Antibody Fv variants against the nucleotide exchange factor GrpE

The target was GrpE from Hyphomicrobiales, or possibly one domain of it: MEGIELTDQIDEKTVDLAELASEFWKLLRNYDRVVDAAPENLKGGLIAQAKYGNRRLALILERHGMHIETFDGAPYSANLPVTAVNAEDVVGERDSVIEQTLEPAIIIGTTAIRTGRVFLRAEKSLE

The starting binder was an antibody Fv with heavy-chain and light-chain variable domains: VH: QITLKESGPTLVKPTQTLTLTCTFSGFSLRTSFFVASWIRQPPGKALEWLALIFFSDRKTNNPSLKSRLTVTKDTSKNQVVLTMTNMDPVDTATYYCARLGVDTSGFYWGQGTLVTVSS VL: DIQMTQSPSSLSTSVGDRVTITCRASQGISNFLAWYQQKPGKAPKLLIYEASKLQSGVASRFSGSGSGTDFTFTISSLQPEDVATYFCQQYYSASFTFGQGTKLEIK

Folding the sequences together gives this model.
Amino acid sequence: MEGIELTDQIDEKTVDLAELASEFWKLLRNYDRVVDAAPENLKGGLIAQAKYGNRRLALILERHGMHIETFDGAPYSANLPVTAVNAEDVVGERDSVIEQTLEPAIIIGTTAIRTGRVFLRAEKSLE
Amino acid sequence: QITLKESGPTLVKPTQTLTLTCTFSGFSLRTSFFVASWIRQPPGKALEWLALIFFSDRKTNNPSLKSRLTVTKDTSKNQVVLTMTNMDPVDTATYYCARLGVDTSGFYWGQGTLVTVSS
Amino acid sequence: DIQMTQSPSSLSTSVGDRVTITCRASQGISNFLAWYQQKPGKAPKLLIYEASKLQSGVASRFSGSGSGTDFTFTISSLQPEDVATYFCQQYYSASFTFGQGTKLEIK
Repeated sequence: MEGIELTDQIDEKTVDLAELASEFWKLLRNYDRVVDAAPENLKGGLIAQAKYGNRRLALILERHGMHIETFDGAPYSANLPVTAVNAEDVVGERDSVIEQTLEPAIIIGTTAIRTGRVFLRAEKSLE
Repeated sequence: QITLKESGPTLVKPTQTLTLTCTFSGFSLRTSFFVASWIRQPPGKALEWLALIFFSDRKTNNPSLKSRLTVTKDTSKNQVVLTMTNMDPVDTATYYCARLGVDTSGFYWGQGTLVTVSS
Repeated sequence: DIQMTQSPSSLSTSVGDRVTITCRASQGISNFLAWYQQKPGKAPKLLIYEASKLQSGVASRFSGSGSGTDFTFTISSLQPEDVATYFCQQYYSASFTFGQGTKLEIK
């Protein structure tokens, strides 16, 4: 039996927590879109709830040695702990930029126990 | 291959602010995931972590020194910078920068720089 | 912060002897533990990561074991060049703390 994945050294409950954290993060990211579209008189309370949710997620993860990494706006590189969902749409382009993080990477220490998922945009050249 | 080099003053007077720069070679802060750390070691004593900075610009300072420490990165210069205020003779130590990678091959340390604080 | 308690603080033994150094974390850190060797005037050198994995280029007489809170570093047969101070380090939390160190000498 060869081939050791990073998750082989992490128990199943830790893997499940990271997956739940990723799902909760996605829900919070979508909640921000709802806040942006809300009537102005409701935004203050919705913003406060989003901040509370994000703080609670971060605190719970920290107790387990985890934190979240996102990559919006970063140059794409194979050295990032991410998978691009649309890699074939930028084939042949010199440079790509991460337009959006779709799923975060979940990190313990320096180890990505869950890779992120990202959407790429080709970087335009001026000519 | 990958190297780190600390630069900055080696002698500082009490109350002054220390600024140290870590320059990376063979590795790009702009395109590679990393955790960078500042660590110090007083003569004959244990290693003490000072600050961490992540690729995402997330930062963590040692809580015993938190208000004195600022860590930043400049990806265009491939550098990480530590600023430490109100230096005291007890802060005399060798200061190291280190890159701690996502994979196991990424634990790289600089040579260190001795900073002496004396009046 | 996660406290790392290392034992013993110093050790004197003979060439060819087996050396054992222990490190205890104040809370569970899974296998996110490293062992370093440091010689005077030099930066620490990584020997072991993930509690038990040998860094590339490190002699096979060095080994590590443990998980959770209790960790052991072993030199199977002490060599003269192994005179150094050894440190454990946890990298589970974002406050990468170190053990106090073990000074290893030859009788």

The site on GrpE centred on strand residues His67, Glu69, Ile107, Ile108 and Thr111. Beside them lay loop residues between Phe71 and Pro81, a short turn at Gly109 and Thr110, and an N-terminal stretch around Gln9 and Ile10. Residues are numbered sequentially along each chain, without a standard antibody scheme.

All structures and binding effects described here were computed, not measured. Each mutant carried one edit and was compared with the template, meaning the best design up to that point, initially the starting Fv.

Following the edit of heavy-chain Ser56 to Tyr, the Fv was predicted to bind GrpE far more weakly. In CDR-H2, this serine had hydrogen-bonded to target Glu69 through both its backbone and its hydroxyl. The mutant could not be placed reliably on the target. Tyrosine also has a hydroxyl, but probably held it too far from the backbone to reproduce that arrangement.

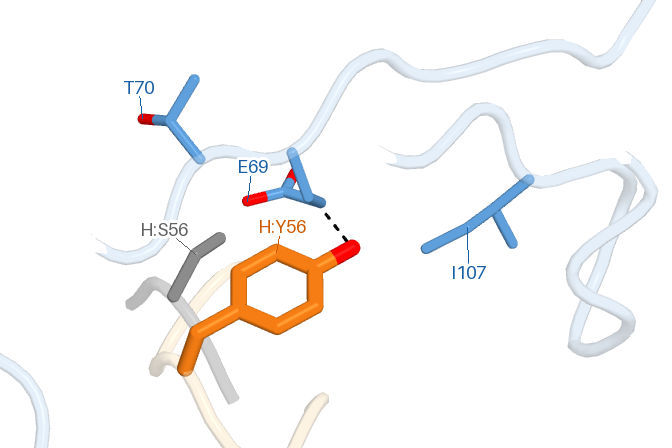
Heavy-chain Ser56 to Tyr, with the old side chain in gray, the new one in orange, and target Glu69, Thr70 and Ile107 in blue. Each close-up shows one of several predicted models, with close polar atoms joined by dashes; only those that persist from model to model count as bonds in the text.

Changing light-chain Asn31 to Thr seemed to leave predicted affinity about intact. The asparagine, in CDR-L1, had rested against target Gln9, whereas threonine only grazed Gln9 and Leu6. Loosening this contact apparently cost little, but with nothing gained, the template kept Asn31.

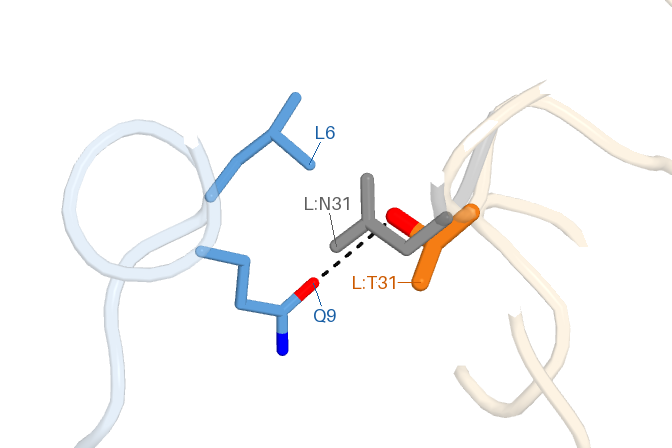
Light-chain Asn31 to Thr, shown with target Leu6 and Gln9.

When heavy-chain Ser32 to Arg was set against the template, the computed advantage in binding went to the template. The serine, in CDR-H1, had made a hydrogen bond to target Asn79, and the mutant's binding position was uncertain. Arginine can donate hydrogen bonds too, but may have been too long for a spot so near the target loop.

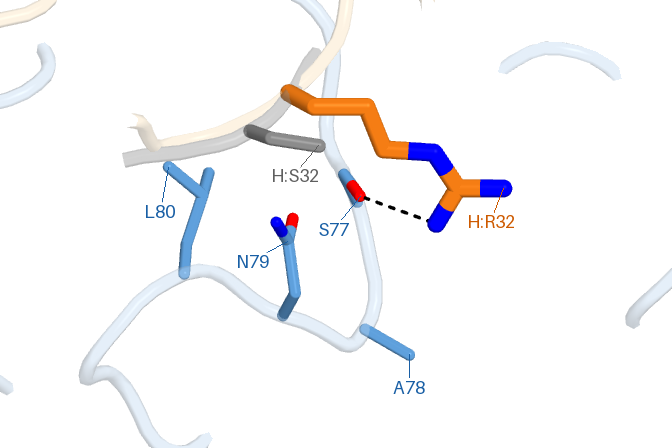
Heavy-chain Ser32 to Arg, beside target Ser77, Ala78, Asn79 and Leu80.

Relative to the template, heavy-chain Ser56 to His greatly weakened the modelled association. No dependable complex emerged to show what replaced the serine's hydrogen bonds to target Glu69. Histidine and tyrosine fared alike despite their different chemistry, suggesting that a ring was too bulky for this close approach to the carboxylate.

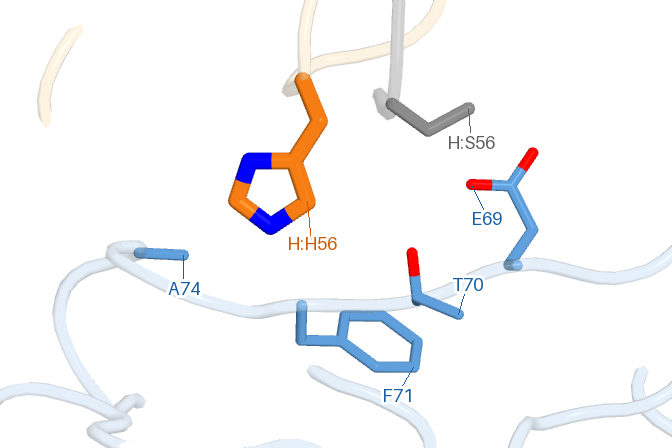
Heavy-chain Ser56 to His, overlaid on the template's pose with target Glu69, Thr70, Phe71 and Ala74.

Heavy-chain Phe33 to Trp was, by prediction, likely beneficial for binding. The CDR-H1 phenylalanine had sat against target Glu69, Leu80, Pro81 and Ile107. Tryptophan kept those contacts and added a hydrogen bond to Glu69, plus one between its backbone and that of Asn79. Its indole combines a broad nonpolar face with an NH donor, which plausibly suited a hydrophobic patch bordered by an acid.

Neighbouring contacts shifted too. Heavy-chain Phe54, Ser56 and Val102 gained packing against target Thr110, Glu69 and Asn79, respectively, while heavy-chain Phe55 lost touch with target Ala74 and light-chain Tyr92 with target His64. This mutant became the template.

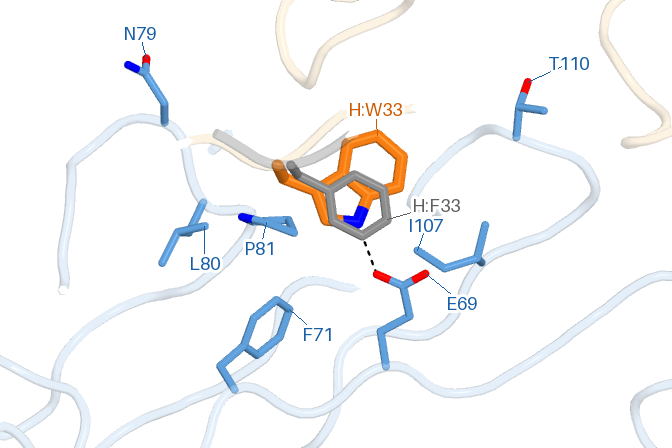
Heavy-chain Phe33 to Trp, among target Glu69, Phe71, Asn79, Leu80, Pro81, Ile107 and Thr110.

Predicted binding after light-chain Ser30 to Glu was far worse than that of the template. This CDR-L1 serine had touched target Gln9 and hydrogen-bonded to its backbone, while the mutant had no well-defined placement. Glutamate is longer, negatively charged and normally unable to donate a side-chain hydrogen bond. Repulsion from nearby target Asp11 may also have contributed.

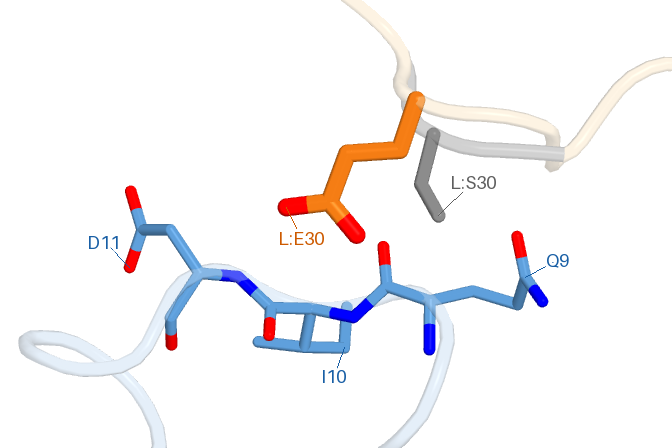
Light-chain Ser30 to Glu, overlaid on the template's pose with target Gln9, Ile10 and Asp11.

Following heavy-chain Leu52 to Tyr, the Fv was expected to bind much more weakly. The CDR-H2 leucine had only brushed target Thr110, so the loss of that contact would hardly explain the result. The mutant's complex was too uncertain to interpret, although a larger ring could have crowded the target's turn or the neighbouring antibody loops.

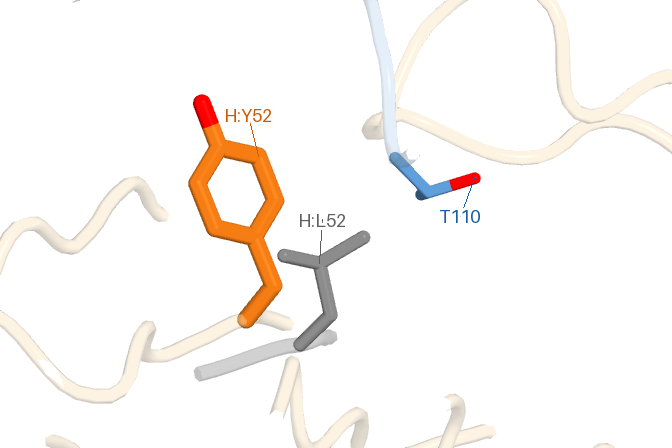
Heavy-chain Leu52 to Tyr, shown with target Thr110.

Changing light-chain Phe32 to Leu appeared to diminish computed affinity sharply. From CDR-L1, the ring had bridged target Ile10, Ile108 and Thr111, linking the N-terminal stretch to the strands. The mutant gave no trustworthy bound structure. Leucine is also hydrophobic, but in this template its smaller surface may have been insufficient.

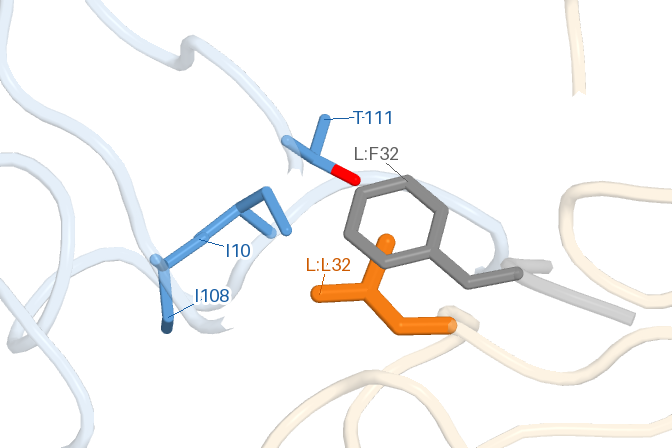
Light-chain Phe32 to Leu, beside target Ile10, Ile108 and Thr111.

Between heavy-chain Arg30 to Ala and the template, predicted binding favored the template by a wide margin. The CDR-H1 arginine had lain against target Pro75, and the mutant could not be positioned with confidence. Arginine offers a long packing surface as well as a charge, and since alanine removed both, either loss could have mattered.

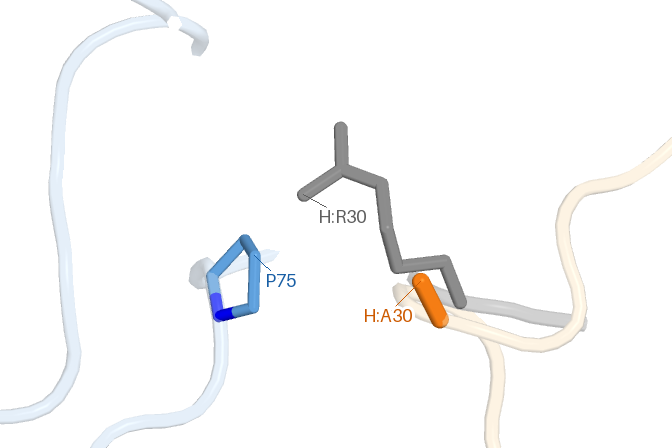
Heavy-chain Arg30 to Ala, shown with target Pro75.

Compared with the template, heavy-chain Phe55 to Pro severely weakened the predicted association. The phenylalanine had made nonpolar contacts with target Phe71 and Leu80, whereas the mutant's contacts remained unresolved. Proline has little reach and restricts the backbone, so it may have both given up that packing and distorted CDR-H2 next to heavy-chain Ser56.

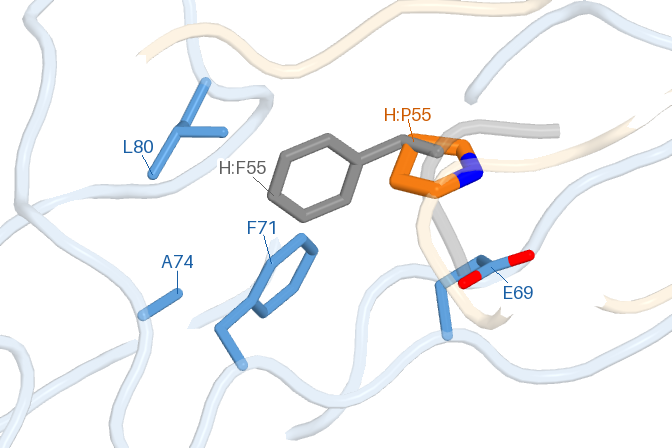
Heavy-chain Phe55 to Pro, among target Glu69, Phe71, Ala74 and Leu80.

Light-chain Phe96 to Leu was modelled as likely to benefit binding greatly. The phenylalanine, in CDR-L3, had pressed against target Thr110, which leucine only just reached. Reduced contact does not itself explain such a gain, though the smaller, more flexible side chain may have relieved crowding around the turn. The mutant became the template, carrying heavy-chain Trp33 and light-chain Leu96.

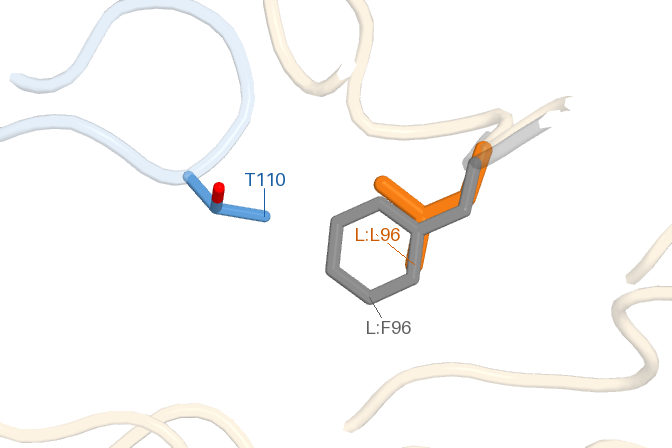
Light-chain Phe96 to Leu, shown with target Thr110.

Computed binding after light-chain Ala94 to Asn was much worse than that of the template. Both residues lay against target Gly109 from CDR-L3, so the contacts left the difference unexplained. Glycine allows a very close approach, and a larger polar amide may have been costly to accommodate there.

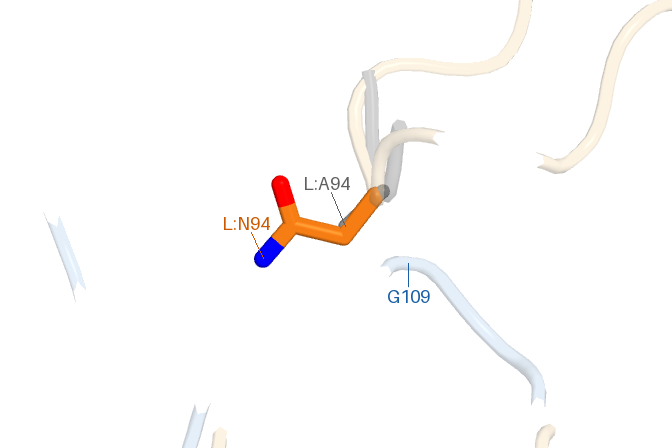
Light-chain Ala94 to Asn, beside target Gly109.

Following heavy-chain Leu100 to Ser, the Fv was predicted to bind more strongly. The CDR-H3 leucine had leaned on target Thr110, while serine made no consistent contact with GrpE. Elsewhere, light-chain Phe32 gained contact with target Ile113. As at light-chain position 96, removing bulk near the turn may have let the surfaces settle together. Heavy-chain Ser100 joined the template.

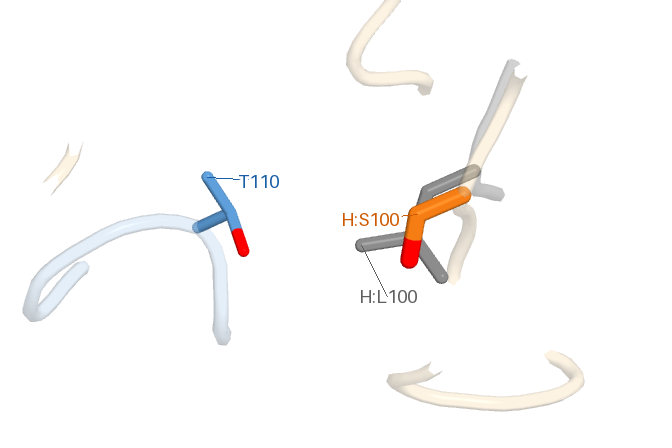
Heavy-chain Leu100 to Ser, shown with target Thr110.

Changing light-chain Tyr91 to Ser seemed to preserve modelled affinity. Both residues made the same hydrogen bond from the CDR-L3 backbone to the backbone of target Thr110, and heavy-chain Ser105 gained contact with target Thr111. Because that bond did not use the side chain, the ring was apparently dispensable. The template retained Tyr91.

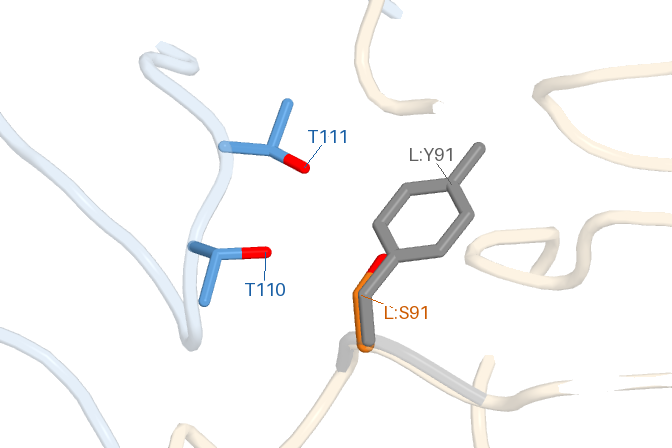
Light-chain Tyr91 to Ser, beside target Thr110 and Thr111.

With light-chain Leu96 to Asp set against the template, the predicted advantage lay heavily with the template. Leucine had made only glancing contact with target Thr110, yet the mutant yielded no reliable complex. Leucine thus outranked both phenylalanine and aspartate, suggesting a preference for moderate size and nonpolar character. Burying a charge without a partner is generally costly.

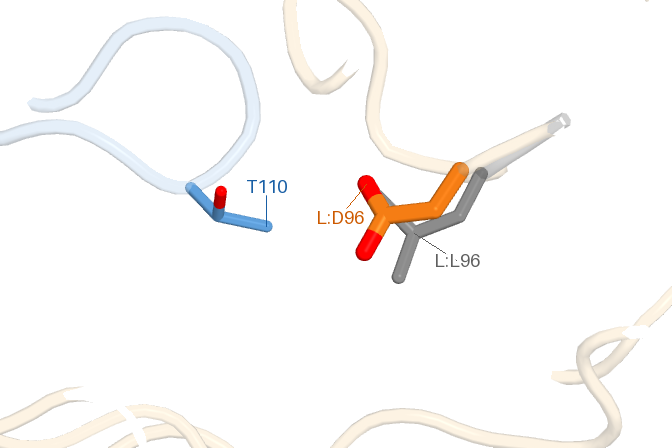
Light-chain Leu96 to Asp, overlaid on the template's pose with target Thr110.

Relative to the current template, a repeat of light-chain Phe32 to Leu did not appreciably alter the computed association. Phenylalanine had covered target Ile10, Ile108, Thr111 and Ile113, of which leucine retained only Thr111. The same edit had been very damaging before light-chain Leu96 and heavy-chain Ser100 were adopted, so one or both may have made the interface less reliant on this ring. Phe32 stayed in the template.

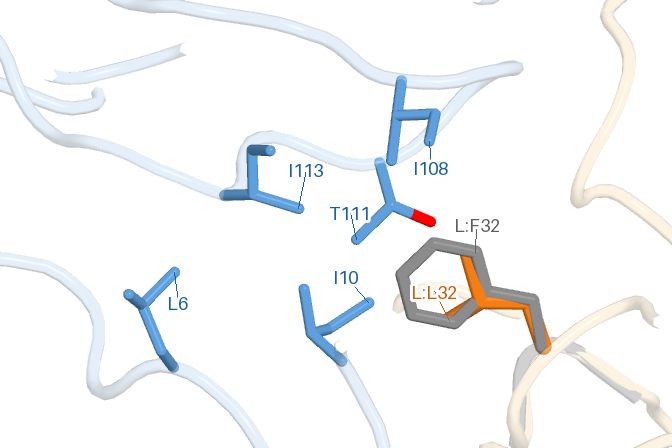
Light-chain Phe32 to Leu, among target Leu6, Ile10, Ile108, Thr111 and Ile113.

Light-chain Tyr91 to Lys was, by prediction, likely detrimental to binding. The backbone hydrogen bond to target Thr110 disappeared, and lysine merely skimmed target Ile108 through Thr111. New contacts of heavy-chain Leu52 with target Thr110 and heavy-chain Val102 with target Ile4 evidently did not compensate. Since serine had been tolerated, lysine's length or charge was a likelier cause than loss of the ring. The template was unchanged.

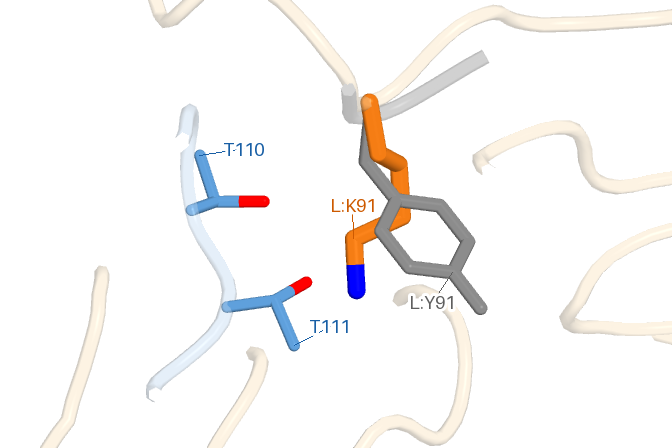
Light-chain Tyr91 to Lys, beside target Thr110 and Thr111.

The best design overall combined heavy-chain Phe33 to Trp, heavy-chain Leu100 to Ser and light-chain Phe96 to Leu. Its predicted binding ranked far above that of the starting Fv, and its interface was modelled with confidence.

Its sequence was: VH: QITLKESGPTLVKPTQTLTLTCTFSGFSLRTSWFVASWIRQPPGKALEWLALIFFSDRKTNNPSLKSRLTVTKDTSKNQVVLTMTNMDPVDTATYYCARSGVDTSGFYWGQGTLVTVSS VL: DIQMTQSPSSLSTSVGDRVTITCRASQGISNFLAWYQQKPGKAPKLLIYEASKLQSGVASRFSGSGSGTDFTFTISSLQPEDVATYFCQQYYSASLTFGQGTKLEIK

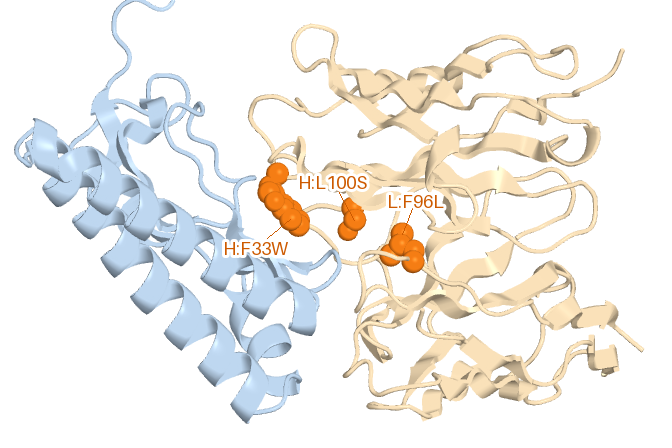
The whole final complex, with GrpE in pale blue, the Fv in pale orange, and the side chains that differ from the start as orange spheres.

Taken together, the predictions favored aromatic packing and close hydrogen bonding around target Glu69 and the adjoining loop. Heavy-chain position 33 did best with tryptophan, which supplied both, supported by heavy-chain Phe55 on target Phe71 and Leu80 and heavy-chain Arg30 on target Pro75. Small serines were preferred to the larger residues tried at heavy-chain positions 32 and 56 and light-chain position 30. Light-chain Phe32 covered a cluster of target isoleucines, although the need for its ring depended on the rest of the design.

Around target Gly109 and Thr110, the predictions favored backbone hydrogen bonds from light-chain positions 91 and 92, surrounded by modest side chains: alanine at light-chain 94, leucine at light-chain 96 and heavy-chain 52, and serine at heavy-chain 100. They argued against adding bulk beside this turn, and against aspartate at light-chain 96 or lysine at light-chain 91, both of which brought a charge close to it.